# Editing a nanobody against a Bdellovibrio HPt domain

The starting design was a nanobody modelled against an HPt domain-containing protein from Bdellovibrio.

Target sequence: MTLTEKIRKYCPELVSAGFNLTELEEMMDGRFLGDFTIFAAAAGIFLESYEAQLNDIRSAIISEDRKKIYAAAHKFKGAIANFHDSSVADTVERIEMGSSDWDRQKFEAQYGVLVKQTKDFVKQLNQLVDSFGRIQELA

Starting nanobody: QVQLQESGGGLVQAGGSLRLSCAASGNVTENLISGWYRQAPGKEREFVAGILRSYTGYADSVKGRFTISRDNAKNTVYLQMNSLKPEDTAVYYCAAGQLGEPEKYWGQGTQVTVSS

This is the structural model for those sequences.
């Protein structure tokens, strides 16, 4: 039984919530060995560190140090890349690329967008961890 | 880039034990996801075991018999295979990918043959 088939059988609420099952299966197989325990471990690493990484971006913006802004944004971009979330990735990449020429007001506006998008992603990530845990118990 | 070198395959009688090694070299971090897959003749490649830091995952068919572990000083992942069955006969592949990087790396494979 594929991950897509298991989700439709045991956790159809993920479909109702708007998750793309093909993208989830590609993420799991490509990034996490198709294994729930490995996914949950990687998700836990992100969940324990994302607030600190967001705070590093904010502090770099406050310091007006363009090299620090680039480095903090680059690190967060790497962390989010594991999970195939395009909204967060696009916003943090814009901050990373803007580090060479944006003013502080533009950085702060995009940081606000990044925080909101990241909080929404964290809700989705927690939902995935819970649902995949249930699938492993039932399958 | 990461290069993987498997070793430890061979011929063993049913009920026996074997330990596979996968040495990783190149730009390796603590966030390398490492694992083993196997492919028997005429079958699809299947997941066997994986490790990220101290977290491990196993296929149901090997739970309780196989143990994956990592030696960080050597950047080497081990698969301890106990209570081997003829059904475990396959080419075993080491696979790895780093968190934050899209690339997936594979070893060349090592043959494990379990005779009855």
């Amino acid at each position: 039984m594929t991950l897509t088939e298991k989700i439709r059988k045991y956790c159809p609420e993920l479909v109702s919530a708007g998750f793309n099952l093909t993208e989830l299966e590609e993420m799991m197989d490509g990034r996490f060995l198709g294994d729930f325990t490995i996914f949950a471990a990687a998700a836990g690493i992100f969940l324990e560190s994302y607030e600190a990484q967001l705070n590093d971006i904010r502090s770099a913006i406050i310091s007006e140090d363009r090299k620090k802004i680039y480095a903090a944004a680059h690190k967060f971009k790497g962390a989010i890349a594991n999970f195939h979330d395009s909204s967060v990735a696009d916003t943090v990449e814009r901050i990373e690329m803007g580090s060479s020429d944006w003013d502080r007001q533009k950085f702060e506006a995009q940081y606000g967008v990044l925080v909101k998008q990241t909080k929404d992603f964290v809700k989705q990530l927690n939902q995935l961890v819970d649902s995949f845990g249930r699938i492993q118990e039932l399958a | 880039q990461v290069q993987l070198q498997e070793s430890g395959g061979g011929l063993v009688q049913a009920g026996g034990s074997l330990r596979l090694s996968c040495a990783a070299s190149g730009n390796v971090t603590e966030n390398l996801i490492s694992g083993w897959y196997r492919q028997a003749p005429g079958k699809e490649r299947e997941f066997v075991a994986g490790i990220l830091r101290s977290y491990t995952g196993y296929a149901d068919s090997v739970k309780g018999r196989f143990t994956i572990s990592r030696d960080n000083a050597k950047n080497t992942v081990y698969l301890q295979m106990n209570s081997l069955k003829p059904e475990d006969t396959a080419v075993y592949y080491c696979a790895a990918g780093q968190l934050g990087e899209p690339e997936k790396y594979w070893g060349q494979g090592t043959q494990v043959t379990v005779s009855s």

Numbering runs sequentially along each chain rather than following an antibody scheme. All structures and effects on binding were computed, not measured.

The nanobody's I33, in CDR1, lay against target F32, L33 and I38. Framework residues Y37 and F47 met target L33, with F47 also reaching target D35. In CDR2, L52, R53 and Y55 together covered the helical patch of target A41, A42 and I45. In CDR3, L99 rested on target A42 and N82, while G100 and E101 made backbone hydrogen bonds to target N82 and R31, respectively. This design served as the current lead at the outset.

## S34M/E101Q/P102S

S34 grazed target L33, E101 had its backbone bond to target R31, and P102 brushed that same arginine. On this prediction, the three edits would make binding much weaker. No reliable pose emerged, so the loss could not be traced to any one of them.

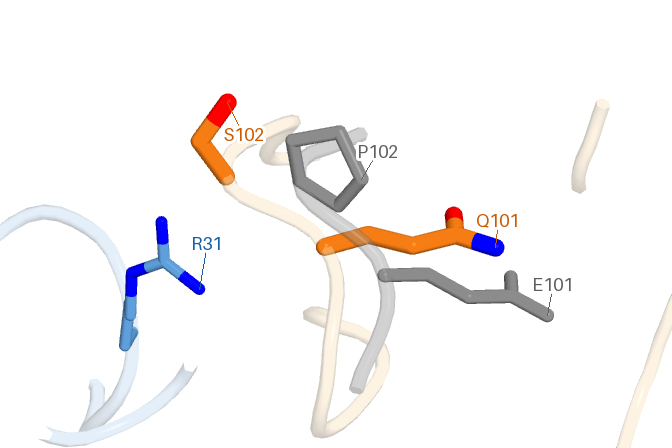
E101Q and P102S near target R31, with old side chains gray, new ones orange and target residues blue. These views use one predicted model apiece and draw its polar contacts as dashes; the discussion ignores those that don't recur across predictions.

## L52M/Y55I

L52 lay across target A41, A42 and I45, and Y55 leaned on target A41. Predicted binding fell steeply, and the variant could not be placed with confidence. Flexible methionine may have fitted the patch less well than leucine, though Y55I could also have been responsible.

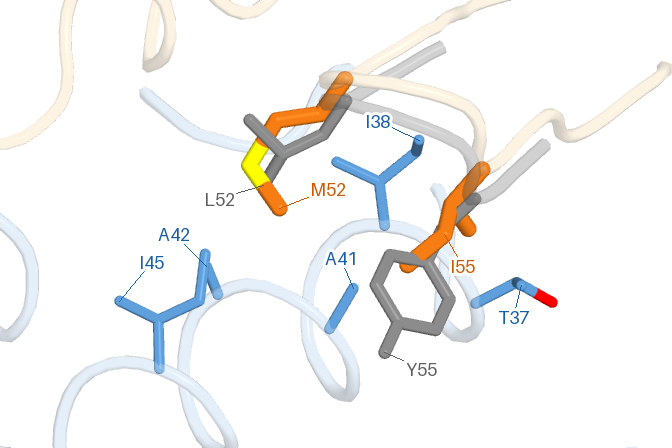
L52M and Y55I beside target T37, I38, A41, A42 and I45.

## Y55V/E103G

Y55 met target A41, whereas E103 had no lasting contact. This variant was predicted to bind more tightly than the current lead, and both edits were carried forward. V55 reached target T37 as well as A41, and G103 lightly touched target R31. Compact valine may have suited those small neighbors, or glycine may have let CDR3 settle closer.

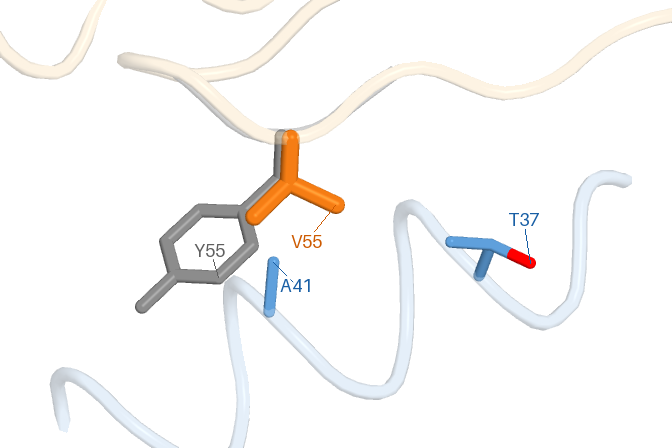
Y55V beside target T37 and A41.

## G50V/L99Y/G100S

G50 skimmed target L33 and I38, L99 sat against target A42 and N82, and G100 bonded to that asparagine through the backbone. Predicted recognition of the target was far poorer, with no dependable pose. Every edit added bulk near the target, making crowding plausible.

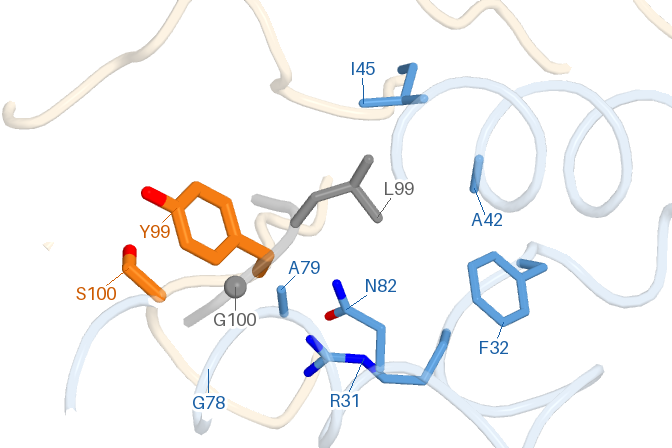
L99Y and G100S, overlaid on the earlier design's pose, near target R31, A42 and N82.

## G50L/L99K

These edits again replaced G50, at the edge of target L33 and I38, and L99, against target A42 and N82. The prediction was for much weaker binding, and the placement was uncertain. Leucine may have lacked room at 50, or lysine may have brought charge to a spot better suited to hydrocarbon.

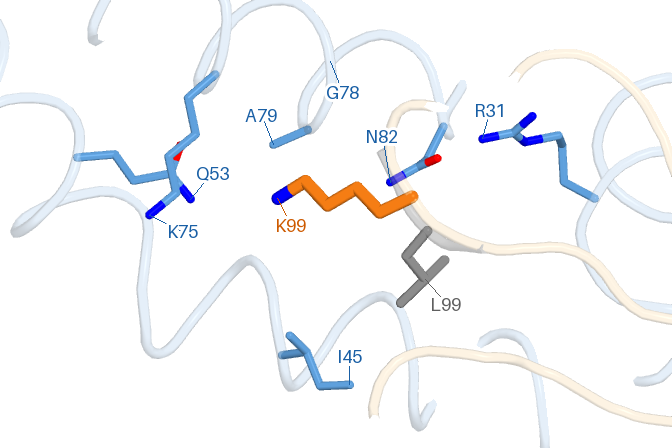
L99K, overlaid on the earlier design's pose, near target R31, I45 and N82.

## L52V/G57Y/L99M

In the current lead, L52 contacted target I38, A41, A42 and I45, G57 brushed target D35 and I38, and L99 met target A42 and N82. Computed binding moved sharply downward, leaving no trustworthy pose. A shorter side chain at 52, a large ring at 57 or a reshaped contact at 99 could each have spoiled the fit.

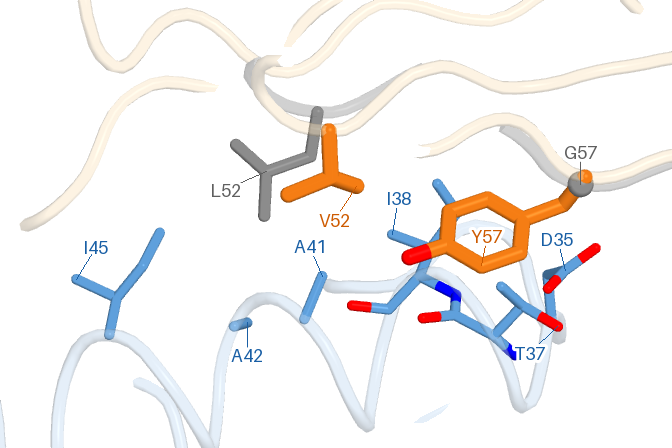
L52V and G57Y, overlaid on the earlier design's pose, near target D35, I38, A41, A42 and I45.

## S34M

S34, which only grazed target L33, was now changed alone. The variant was predicted to bind far more loosely than the current lead. M34 kept the same faint touch, so the contacts did not explain the loss; the larger side chain perhaps disturbed the nanobody's own packing beside I33. This edit might have been enough to account for the first variant's result.

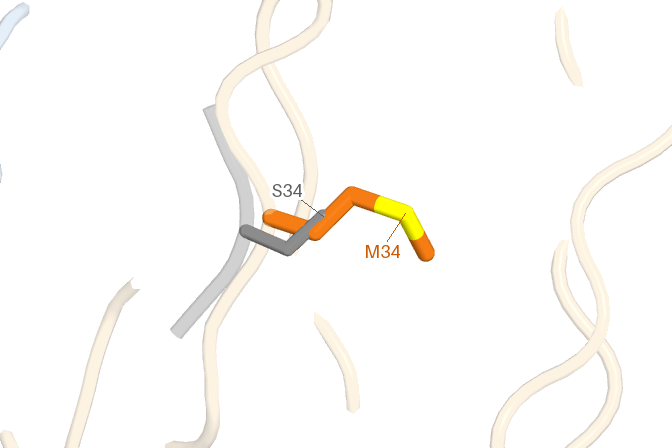
S34M, with no target residue close enough to be drawn.

## G100R

G100 supplied a backbone hydrogen bond to target N82. With arginine there, modelled recognition was much poorer, and no convincing pose was found. Glycine allows close approach and unusual backbone angles, either of which could explain why both this variant and the one containing G100S fared badly.

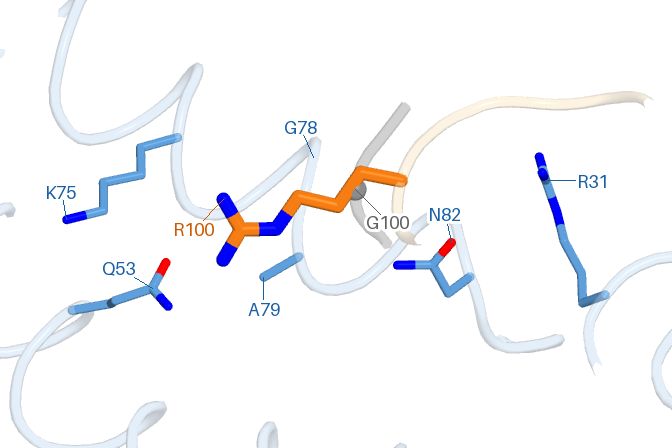
G100R near target R31, K75, G78, A79 and N82.

## R53F/Y58K/L99Q

R53 lay against target I45, Y58 just reached target D35, and L99 met target A42 and N82. Together, the edits would be expected to weaken binding greatly. The pose was unresolved, giving no evidence that lysine paired with target D35. Trading a hydrophobic side chain for a polar one at 99 was one possible cost.

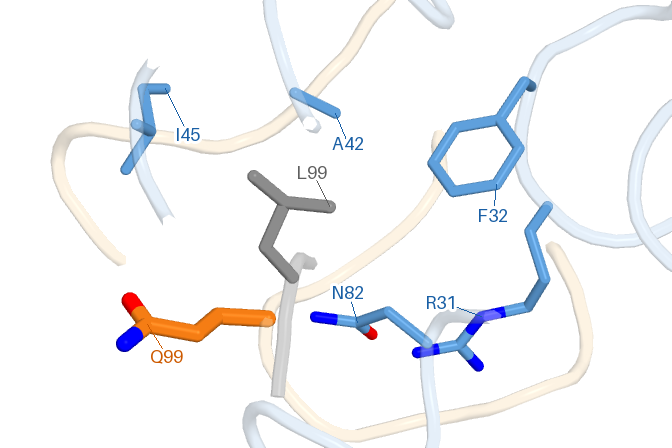
L99Q, overlaid on the earlier design's pose, near target R31, F32, A42, I45 and N82.

## G97V

G97, in CDR3, had no persistent contact with the target. The predicted direction for binding was upward, and G97V joined the current lead. V97 nestled against target R31, and G103 gained a backbone hydrogen bond to the same residue. Arginine has a hydrocarbon stretch below its charged tip, which valine may have covered while also steadying the loop.

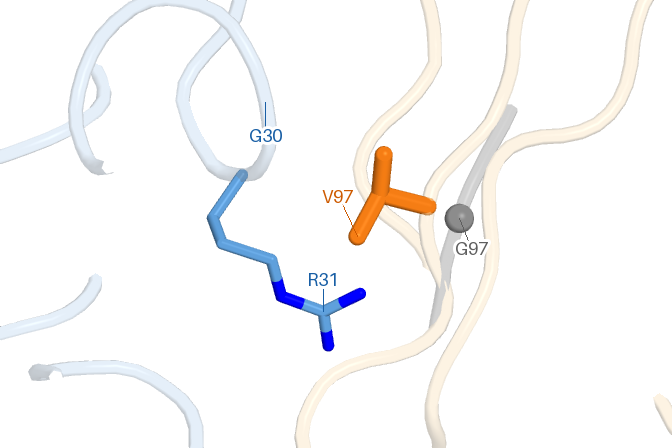
G97V beside target G30 and R31.

## S54G

S54, in CDR2, made no regular contact with the target. The variant's predicted binding was about the same as that of the current lead, and the edit was not kept. G54 made no regular contact either, suggesting that the serine side chain contributed little.

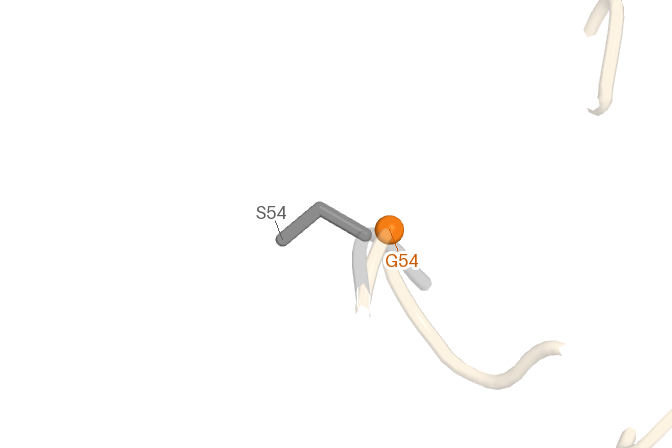
S54G, with no target residue close enough to be drawn.

## G57L/P102I

G57 lightly touched target D35 and I38, and P102 brushed target R31. Predicted recognition was far poorer in this variant. L57 pressed against target D35 and I102 reached target A81. New contacts also joined N31 to target I45, V55 to target I38, and the E101 backbone to target N82.

However, Y37 lost target L33, F47 lost target D35, and V55 lost target A41. Bulk at 57 or removal of the proline may have shifted the nanobody, and the new contacts apparently did not compensate.

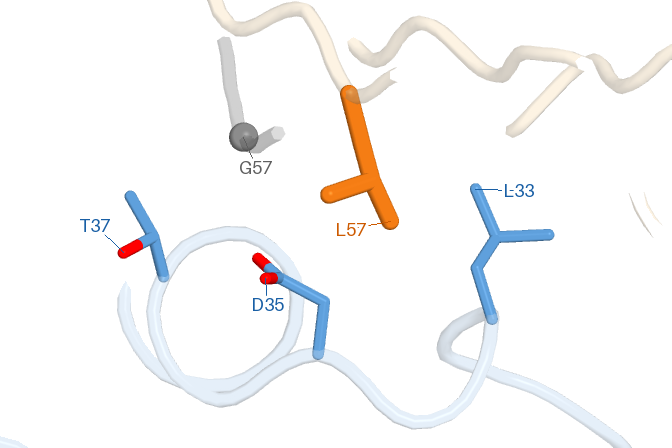
G57L beside target L33, D35 and T37.

## V28I/S54G/G57S

Neither V28 nor S54 had a lasting target contact, while G57 skimmed target D35 and I38. On this prediction, the combination would strengthen binding, and all three edits were carried forward. S57 hydrogen-bonded to target D35 and lay against target T37; I28 and G54 still made no steady contact.

A small hydroxyl suits an aspartate neighbor and needs less room than the tyrosine or leucine tried here. Since S54G alone had been predicted to change little, G57S was the likeliest contributor, although it was never separated from V28I.

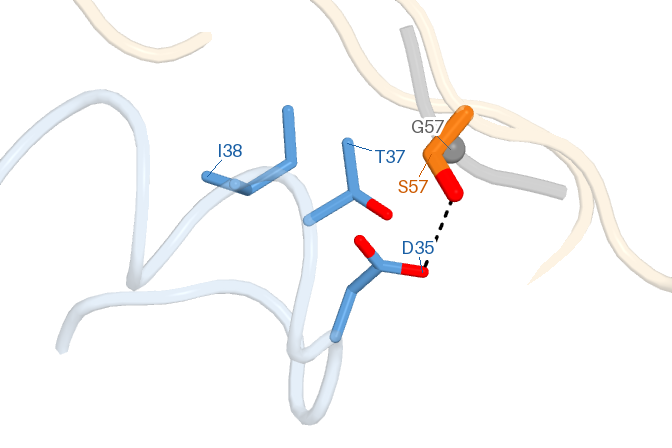
G57S beside target D35, T37 and I38.

## I33D/R53K/L99R

I33 sat among target F32, L33 and I38, R53 met target I45, and L99 contacted target A42 and N82. Predicted binding dropped heavily, and no credible pose remained. Burying a charge is costly, so aspartate at 33 or arginine at 99 seemed a likelier cause than the conservative R53K.

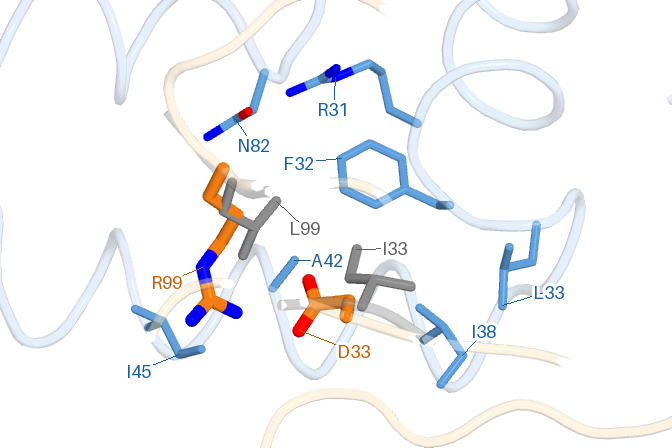
L99R and I33D, overlaid on the earlier design's pose, near target F32, L33, I38, A42 and N82.

## S34Q/R53Y/L99Q

S34 grazed target L33, R53 rested on target I45, and L99 spanned target A42 and N82. This variant was expected to bind much more loosely than the current lead. Q34 and Y53 kept their predecessors' contacts, while Q99 lay against and hydrogen-bonded to target N82 but no longer covered target A42. That lost hydrophobic contact may have mattered, as may enlarging position 34, given the S34M result.

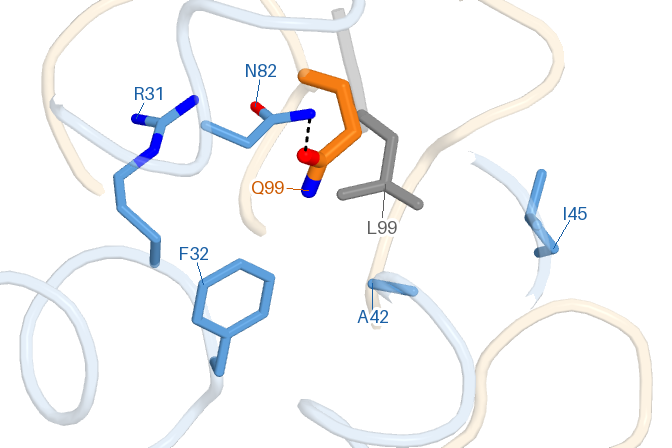
L99Q near target R31, F32, A42, I45 and N82.

## L52I/T56P/G103R

L52 covered target A41, A42 and I45, T56 brushed target T37, and G103 made a backbone bond to target R31. Computed recognition was much poorer. I52 exchanged target A41 for I38, P56 still brushed target T37, and S57 gained contact with target I38. R103 lost the backbone bond and only grazed target R31. Repulsion between the arginines or a reshaped CDR2 could have outweighed the new packing.

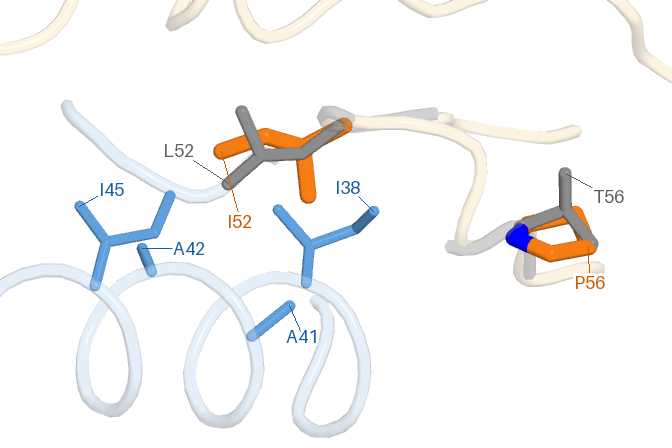
L52I and T56P beside target I38, A41, A42 and I45.

## What this target wants from a binder

The best design overall carried V28I/S54G/Y55V/G57S/G97V/E103G. It was predicted to bind far better than the start, with a confidently modelled interface.

Final nanobody: QVQLQESGGGLVQAGGSLRLSCAASGNITENLISGWYRQAPGKEREFVAGILRGVTSYADSVKGRFTISRDNAKNTVYLQMNSLKPEDTAVYYCAAVQLGEPGKYWGQGTQVTVSS

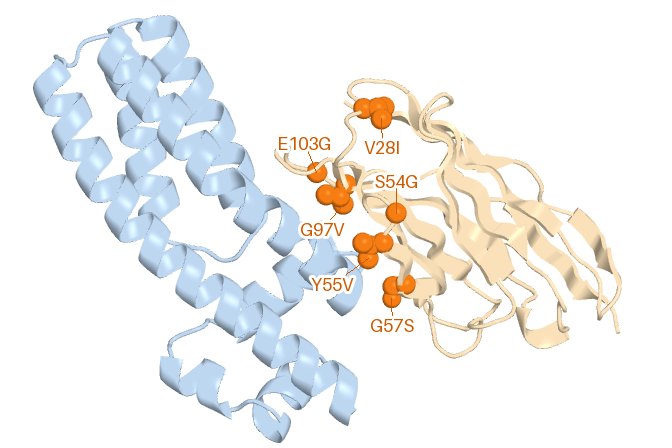
The whole final complex, with the target pale blue, the nanobody pale orange and side chains that differ from the start as orange spheres.

The predictions favored keeping the hydrophobic center: I33 against target F32, L33 and I38, framework Y37 and F47 against target L33, L52 across target A41, A42 and I45, and L99 against target A42 and N82. N31 and R53 also bordered target I45. Every variant replacing L52 or L99 fared much worse, even with similar side chains, though each also carried other edits.

Around that center, the predictions favored compact residues: valine at 55 against target A41, serine at 57 bonding to target D35, and valine at 97 against target R31. Only G97V was tried on its own and predicted to help. CDR3 relied heavily on backbone hydrogen bonds, from Q98, E101 and G103 to target R31 and from G100 to target N82, while K104 bonded to the backbone of target D29. Glycine appeared to suit both 100 and 103.

The clearest edits to avoid were S34M and G100R, each predicted to be very damaging alone. Combined edits also argued, less firmly, against bulk at 50 or 57, charge at 33 or 99, and gaining contacts at the expense of those made by the framework.